# Recognition of SdhE by a helical minibinder

The target is the FAD assembly factor SdhE from Spongiibacteraceae, whose family helps attach flavin to succinate dehydrogenase.

Target sequence: MYTENEIKRIYWGCRRGMLELDLVMVPFFEQRFRQLAERDQQRFVRLLECEDTQLFQWFLGKEQPEDADLAAIVEAINAFSKGTAP

Starting binder, 92 residues: QSEKEIILRRLKFLEERIDILMKRAQRRYKKRKKELSDEFDKIEEKSPNKEKVDKAADRVMEEERKKYAKKFKKLIKREDKIDILIDIVENQ

Co-folded model of the target and the binder:
């Protein structure tokens, strides 16, 4: 379980150098993160440690993570983005 | 072999160097975020108004993100130009 101060630091972790990443990760964090099972929350936090160029390739679908945990959270984020587009 | 092959090797070398610079810029940004976060924790510990400190932290963090994003965008534009040149040379 994450404290409110930890939630704030995770939010700052979502803020990347590419607008394309922020547009995907920030809405997911704001609308889903607190409701995720603890394992998926840990997967998201681990995803934040990855490099911007790698994240971009994964979210574009040009590459897939080799790590199953990262693949699961990338899939959840992409599903959210498709399901919540206005 | 040919001048084409020499040119392609140089272009791919330059692309690799840009990738290294992007990784370096991201490492510096991550380090800077940690430094600022630790500093704001100390300020909040001493501050009677935590909400005011949080708002200031968000502004400073956004400024740091903008600096990093500007540098990263310049590197991506250079990489894109190299990719175009590689494609042109390969198709000649």
């Amino acid at each position: 379980m994450y404290t409110e101060n930890e939630i704030k630091r995770i939010y700052w972790g979502c803020r990347r150098g590419m607008l394309e990443l922020d547009l995907v990760m920030v809405p997911f964090f704001e609308q889903r993160f607190r409701q995720l099972a603890e394992r998926d929350q840990q997967r998201f936090v681990r995803l934040l440690e990855c490099e911007d160029t790698q994240l971009f390739q994964w979210f574009l679908g040009k590459e897939q993570p080799e790590d199953a945990d990262l693949a699961a959270i990338v899939e959840a984020i992409n599903a959210f983005s498709k399901g919540t587009a206005p | 072999q040919s001048e084409k092959e020499i040119i392609l090797r140089r272009l791919k070398f330059l692309e690799e160097r840009i990738d290294i610079l992007m990784k370096r810029a991201q490492r510096r940004y991550k380090k800077r975020k940690k430094e600022l976060s630790d500093e704001f924790d100390k300020i909040e510990e001493k501050s009677p108004n935590k909400e005011k400190v949080d708002k200031a932290a968000d502004r400073v963090m956004e400024e740091e993100r903008k600096k990093y994003a500007k540098k990263f965008k310049k590197l991506i534009k250079r990489e894109d130009k190299i990719d175009i040149l590689i494609d042109i040379v390969e198709n000649q």

The target's site combines a basic helical face (Lys8, Arg9, Trp12), a loop from Arg15 to Met18, and an acidic stretch from Glu49 to Thr53. Two binder helices lie across it.

Nothing here is measured in a laboratory: structures and effects alike are computed. Each round mutates the best binder so far, called the reference, and is compared with it.

## Round 1. p.Gln26Phe

Of the starting reference and p.Gln26Phe, the variant is predicted to be the far better binder. Gln26, on the first helix, hydrogen-bonds to the target backbone at Cys50 and Asp52 and rests against Glu51. Phenylalanine gives up those bonds but lies against target Arg16, Glu49, Cys50 and Glu51. Even charged residues offer nonpolar carbon, which the ring probably buries. The variant becomes the reference.

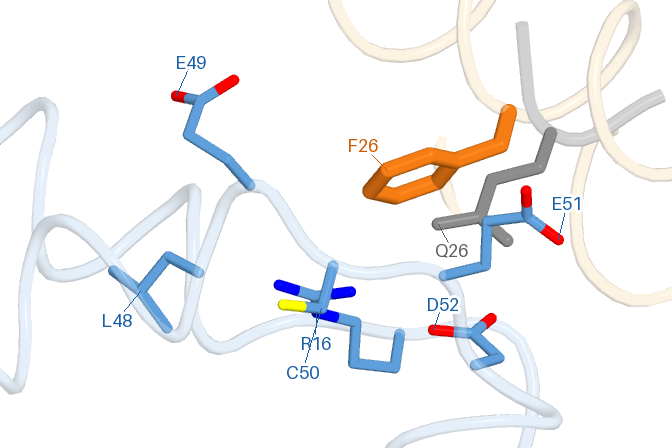
p.Gln26Phe near Arg16 and Leu48 to Asp52, with the old side chain gray, the new one orange and target residues blue. These views use one predicted model apiece and draw its polar contacts as dashes; the text goes by what most predictions agree on, which may be fewer bonds.

## Round 2. p.Ala69Leu

The affinity forecast for p.Ala69Leu is a steep decline from the reference. Ala69, on the second helix, sits against target Gly17, which lets a helix approach closely. Leucine yields no reliable pose, plausibly for lack of room.

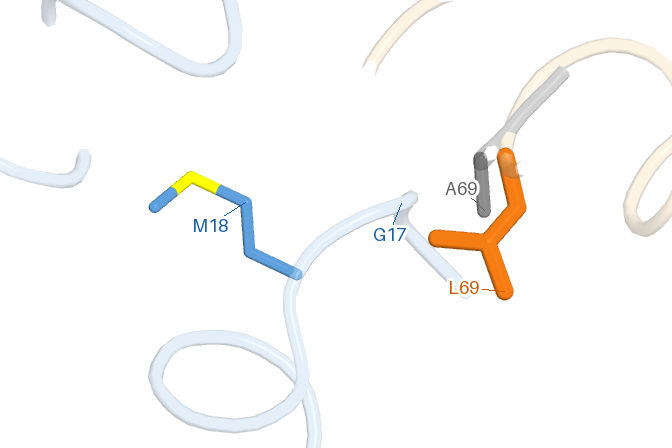
p.Ala69Leu beside target Gly17 and Met18.

## Round 3. p.Phe26Arg/p.Tyr29His

Modelling flags p.Phe26Arg/p.Tyr29His as a possible large affinity loss. The pair replaces the ring beside target Arg16 and the tyrosine that hydrogen-bonds to the backbone of target Arg15. The complex cannot be placed with confidence, and the two effects cannot be separated.

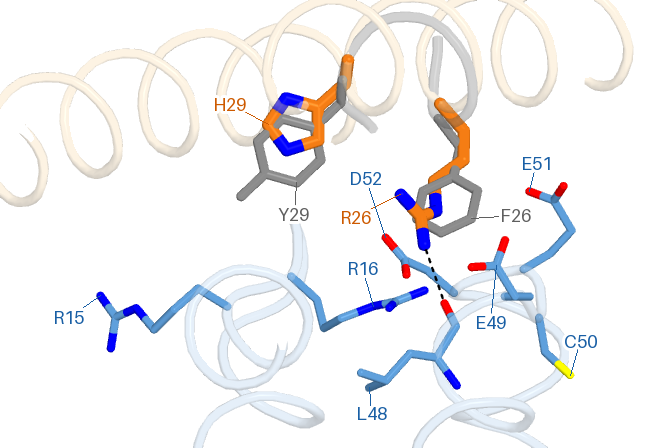
p.Phe26Arg/p.Tyr29His with target Arg15, Arg16 and Leu48 to Asp52.

## Round 4. p.Lys34Pro/p.Asp41Glu

The set p.Lys34Pro/p.Asp41Glu is computed to underperform the reference badly. Glu41 keeps the aspartate's salt bridge to target Arg9 and adds a hydrogen bond to Asn5, while position 34 has no steady contact in either form. Yet the pose shifts, and binder Tyr68 and Phe72 lose packing on the target loop. Proline may distort the first helix, although it is not tested alone.

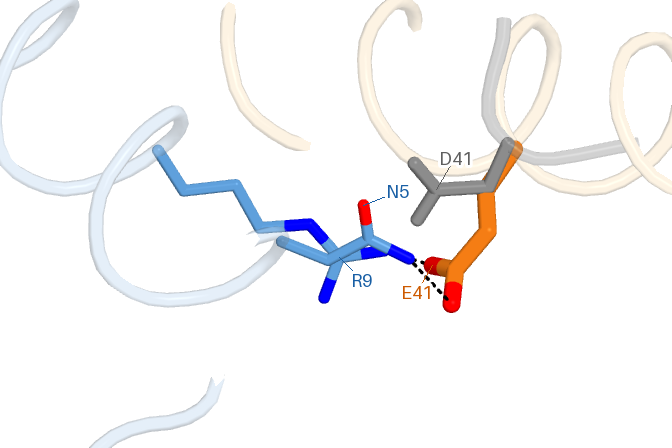
p.Asp41Glu with target Asn5 and Arg9.

## Round 5. p.Phe72Thr

After p.Phe72Thr, predicted affinity is lower. Phe72, on the second helix, covers target Gly17, Met18, Asp52 and Thr53, whereas threonine only grazes Gly17. Binder Ile76 gains contact with Met18, apparently too little to replace the ring.

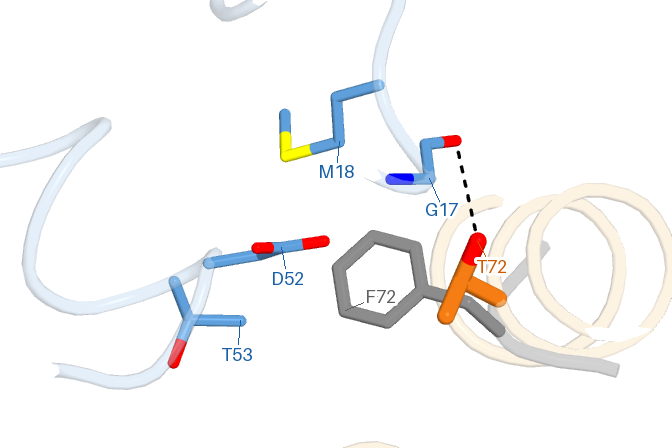
p.Phe72Thr with target Gly17, Met18, Asp52 and Thr53.

## Round 6. p.Tyr68Met

Within the binding region, p.Tyr68Met is predicted to disfavor binding strongly. Tyr68 lies against target Arg16, Gly17 and Asp52 and hydrogen-bonds to that aspartate. Methionine has neither ring nor hydroxyl, and no dependable pose emerges. Either feature, or both, may matter.

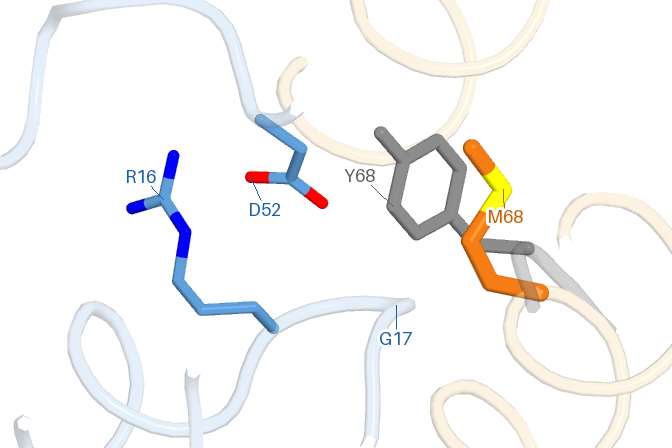
p.Tyr68Met with target Arg16, Gly17 and Asp52.

## Round 7. p.Phe26Asn

Between the reference and p.Phe26Asn, the better predicted binder is the reference. The small amide only brushes target Arg16, Glu51 and Asp52, and binder Arg65 loses its hydrogen bond to the Arg16 backbone. The phenyl ring thus seems both to fill space and to steady other contacts.

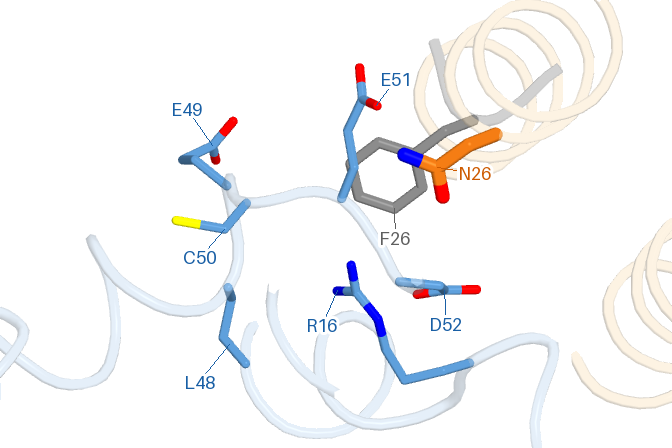
p.Phe26Asn with target Arg16 and Leu48 to Asp52.

## Round 8. p.Lys23Tyr/p.Arg65Gln

For p.Lys23Tyr/p.Arg65Gln, computed affinity declines from the reference. Tyr23 rests on target Glu51, as lysine does. Gln65 keeps the bond to the Arg16 backbone, removes a positive charge near target Arg15, and hydrogen-bonds to Arg15 and Asp22. However, binder Glu62 loses its salt bridge to Arg15. Neither mutation can be singled out.

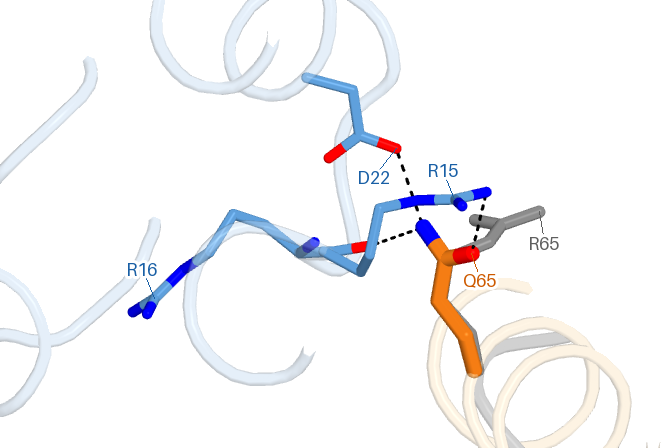
p.Arg65Gln with target Arg15, Arg16 and Asp22.

## Round 9. p.Asp19Ala/p.Met61Leu

The prediction flags p.Asp19Ala/p.Met61Leu as a possible affinity gain. Position 19 has no lasting target contact, and Leu61 packs against target Trp12 just as methionine does, so the contacts leave the gain unexplained. The less flexible leucine may suit the indole, or alanine may stabilize the first helix. Both enter the reference.

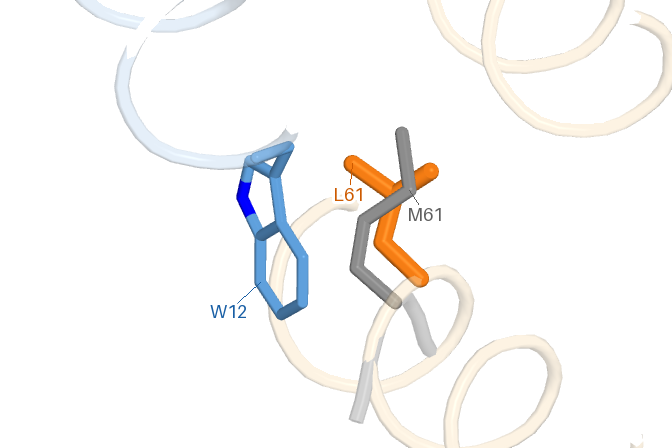
p.Met61Leu beside target Trp12.

## Round 10. p.Lys23Tyr

Alone, p.Lys23Tyr is predicted to fall far short of the reference. Lys23 lies along target Glu51, which tyrosine now scarcely reaches. A flexible, positive side chain probably suits this acidic edge better. The mutation may therefore account for some of the decline in round 8.

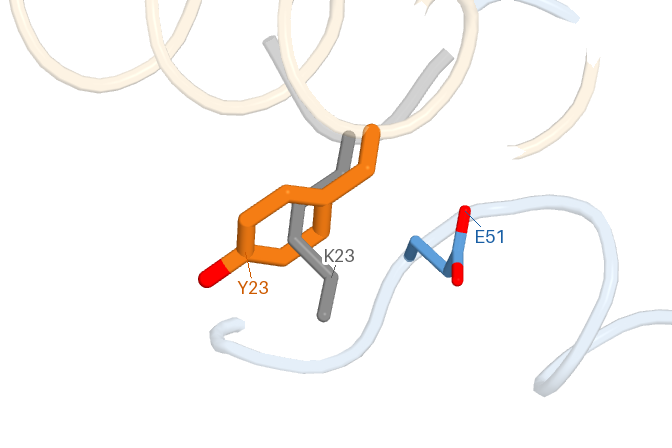
p.Lys23Tyr beside target Glu51.

## Round 11. p.Phe26Asn/p.Leu61Met

With p.Phe26Asn/p.Leu61Met, modelled affinity is much lower. Asn26 again makes only glancing contact, and the bond from binder Arg65 to the target's Arg16 backbone again disappears. Met61 still meets target Trp12, but binder Lys33 and Asp58 stop packing there. The drop exceeds that of round 7, hinting that leucine helps, though the references differ.

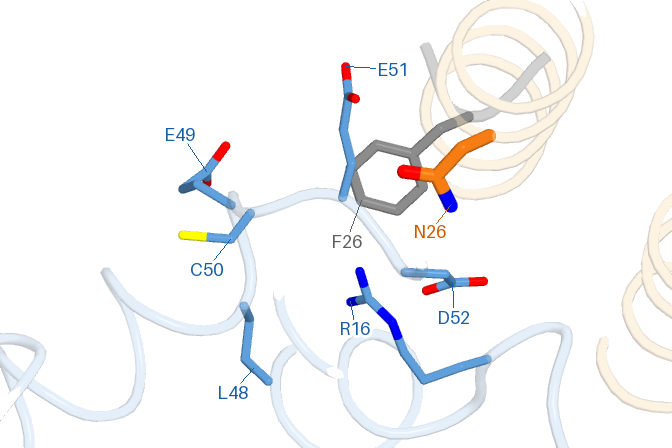
p.Phe26Asn with target Arg16 and Leu48 to Asp52.

## Round 12. p.Glu79Tyr

On the second helix, p.Glu79Tyr has an essentially neutral predicted influence on binding. Neither side chain holds a contact with the target, so the ring has no evident partner. The reference keeps glutamate.

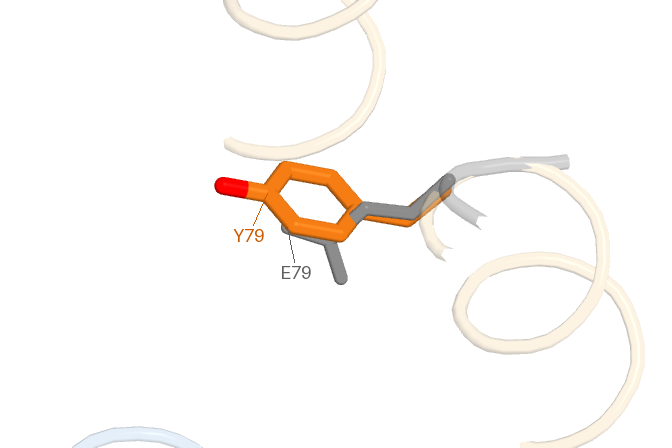
p.Glu79Tyr, with no target residue near enough to draw.

## Round 13. p.Leu61Met/p.Glu62Gln

Of the reference and p.Leu61Met/p.Glu62Gln, the reference is expected to bind far better. Met61 stays against target Trp12, but neutral Gln62 exchanges the salt bridge to target Arg15 for a faint touch. Glu62 may be needed to offset the like charges of Arg15 and binder Arg65, though methionine could share responsibility.

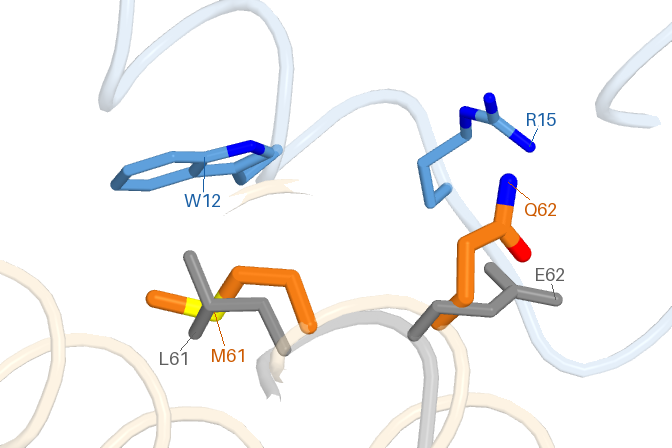
p.Leu61Met/p.Glu62Gln with target Trp12 and Arg15.

## Round 14. p.Arg65Lys

The computed effect of p.Arg65Lys is a sharp decline in affinity. Arg65 packs against target Arg15 despite their shared charge and hydrogen-bonds to the Arg16 backbone. Lysine keeps the charge but gives no credible pose, suggesting that arginine's reach and flat guanidinium group matter.

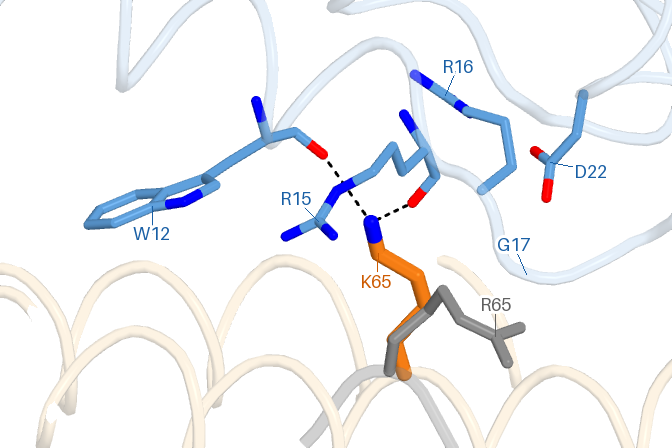
p.Arg65Lys with target Trp12, Arg15 to Gly17 and Asp22.

## Round 15. p.Asp38Asn/p.Ala69Gln

A possible large affinity loss is predicted for p.Asp38Asn/p.Ala69Gln. Asn38 reduces a salt bridge with target Arg9 to a hydrogen bond. Gln69 still touches target Gly17 but brings bulk where leucine also fares poorly. Lost charge and crowding are both plausible causes.

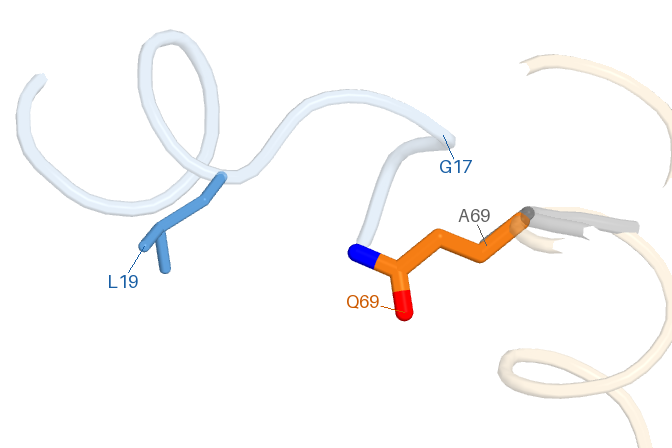
p.Ala69Gln with target Gly17 and Leu19.

## Round 16. p.Glu16Arg/p.Ser37Phe

The set p.Glu16Arg/p.Ser37Phe is predicted to outperform the reference. Binder position 16 has no steady contact before or after. Ser37 packs only on target Arg9, whereas Phe37 spans Lys8, Arg9 and Trp12, and binder Asp54 and Asp58 gain polar contacts with Lys8. A ring suits such aromatic and cationic neighbors and is the likelier contributor, but it is not isolated. Both mutations are carried forward.

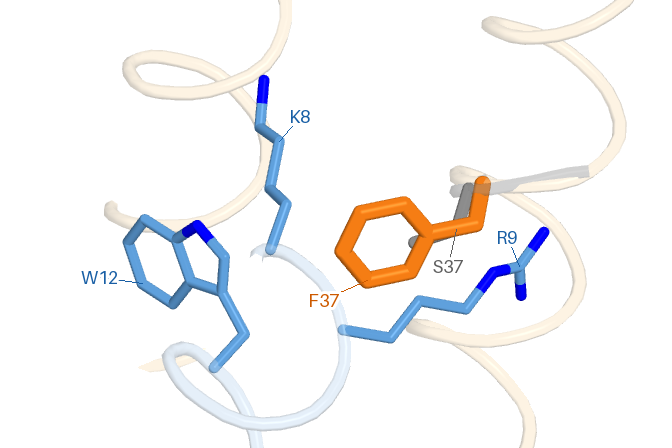
p.Ser37Phe with target Lys8, Arg9 and Trp12.

## Round 17. p.Arg65Asn/p.Glu79Tyr

After p.Arg65Asn/p.Glu79Tyr, expected affinity is far lower. The shorter Asn65 bonds to the backbone of target Arg15 instead of Arg16, and its packing moves from Arg15 to Arg16. Binder Phe37 also slips off target Lys8. Tyr79 again has no steady contact and was neutral alone, which points to the loss of arginine.

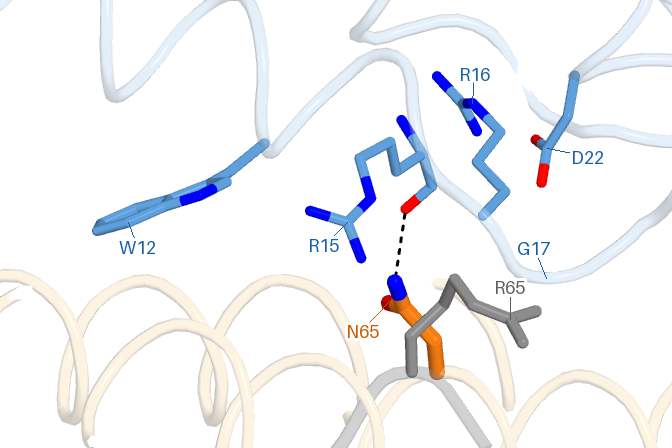
p.Arg65Asn with target Trp12, Arg15 to Gly17 and Asp22.

## The resulting design

The best design comes from round 16 and carries p.Glu16Arg/p.Asp19Ala/p.Gln26Phe/p.Ser37Phe/p.Met61Leu. Its interface is confidently modelled, and it is predicted to bind far better than the starting binder.

Final sequence: QSEKEIILRRLKFLERRIAILMKRAFRRYKKRKKELFDEFDKIEEKSPNKEKVDKAADRVLEEERKKYAKKFKKLIKREDKIDILIDIVENQ

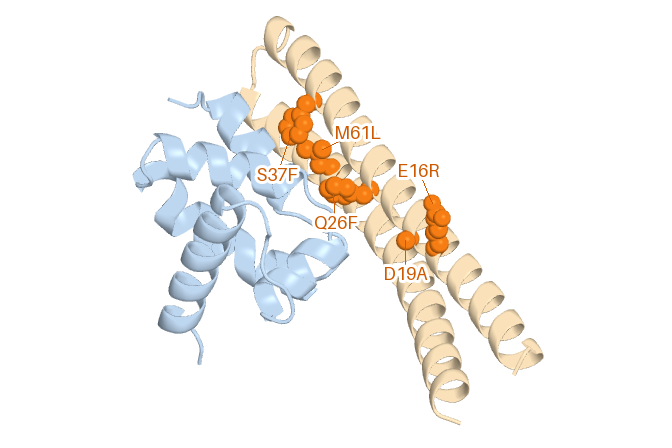
The final complex, with the target pale blue, the binder pale orange and side chains that differ from the start as orange spheres.

## What the target asks of a binder

The predictions favor aromatic rings between the target's Arg15 loop and acidic stretch: binder Phe26, Tyr68 and Phe72, each supported by single mutations. Around target Trp12 they favor Phe37 and Leu61, on the weaker evidence of paired changes.

They also favor arginine at binder position 65, lysine at 23 beside target Glu51, and a small residue at 69 against target Gly17. Binder Asp38, Asp41, Asp54, Asp58 and Glu62 complement the target's Lys8, Arg9 and Arg15, although none is tested alone.

The changes to avoid, by these predictions, are replacing the interface rings, adding bulk opposite Gly17 and substituting Arg65, even with lysine. Neutralizing the acidic partners or placing proline within the first helix is probably unfavorable too.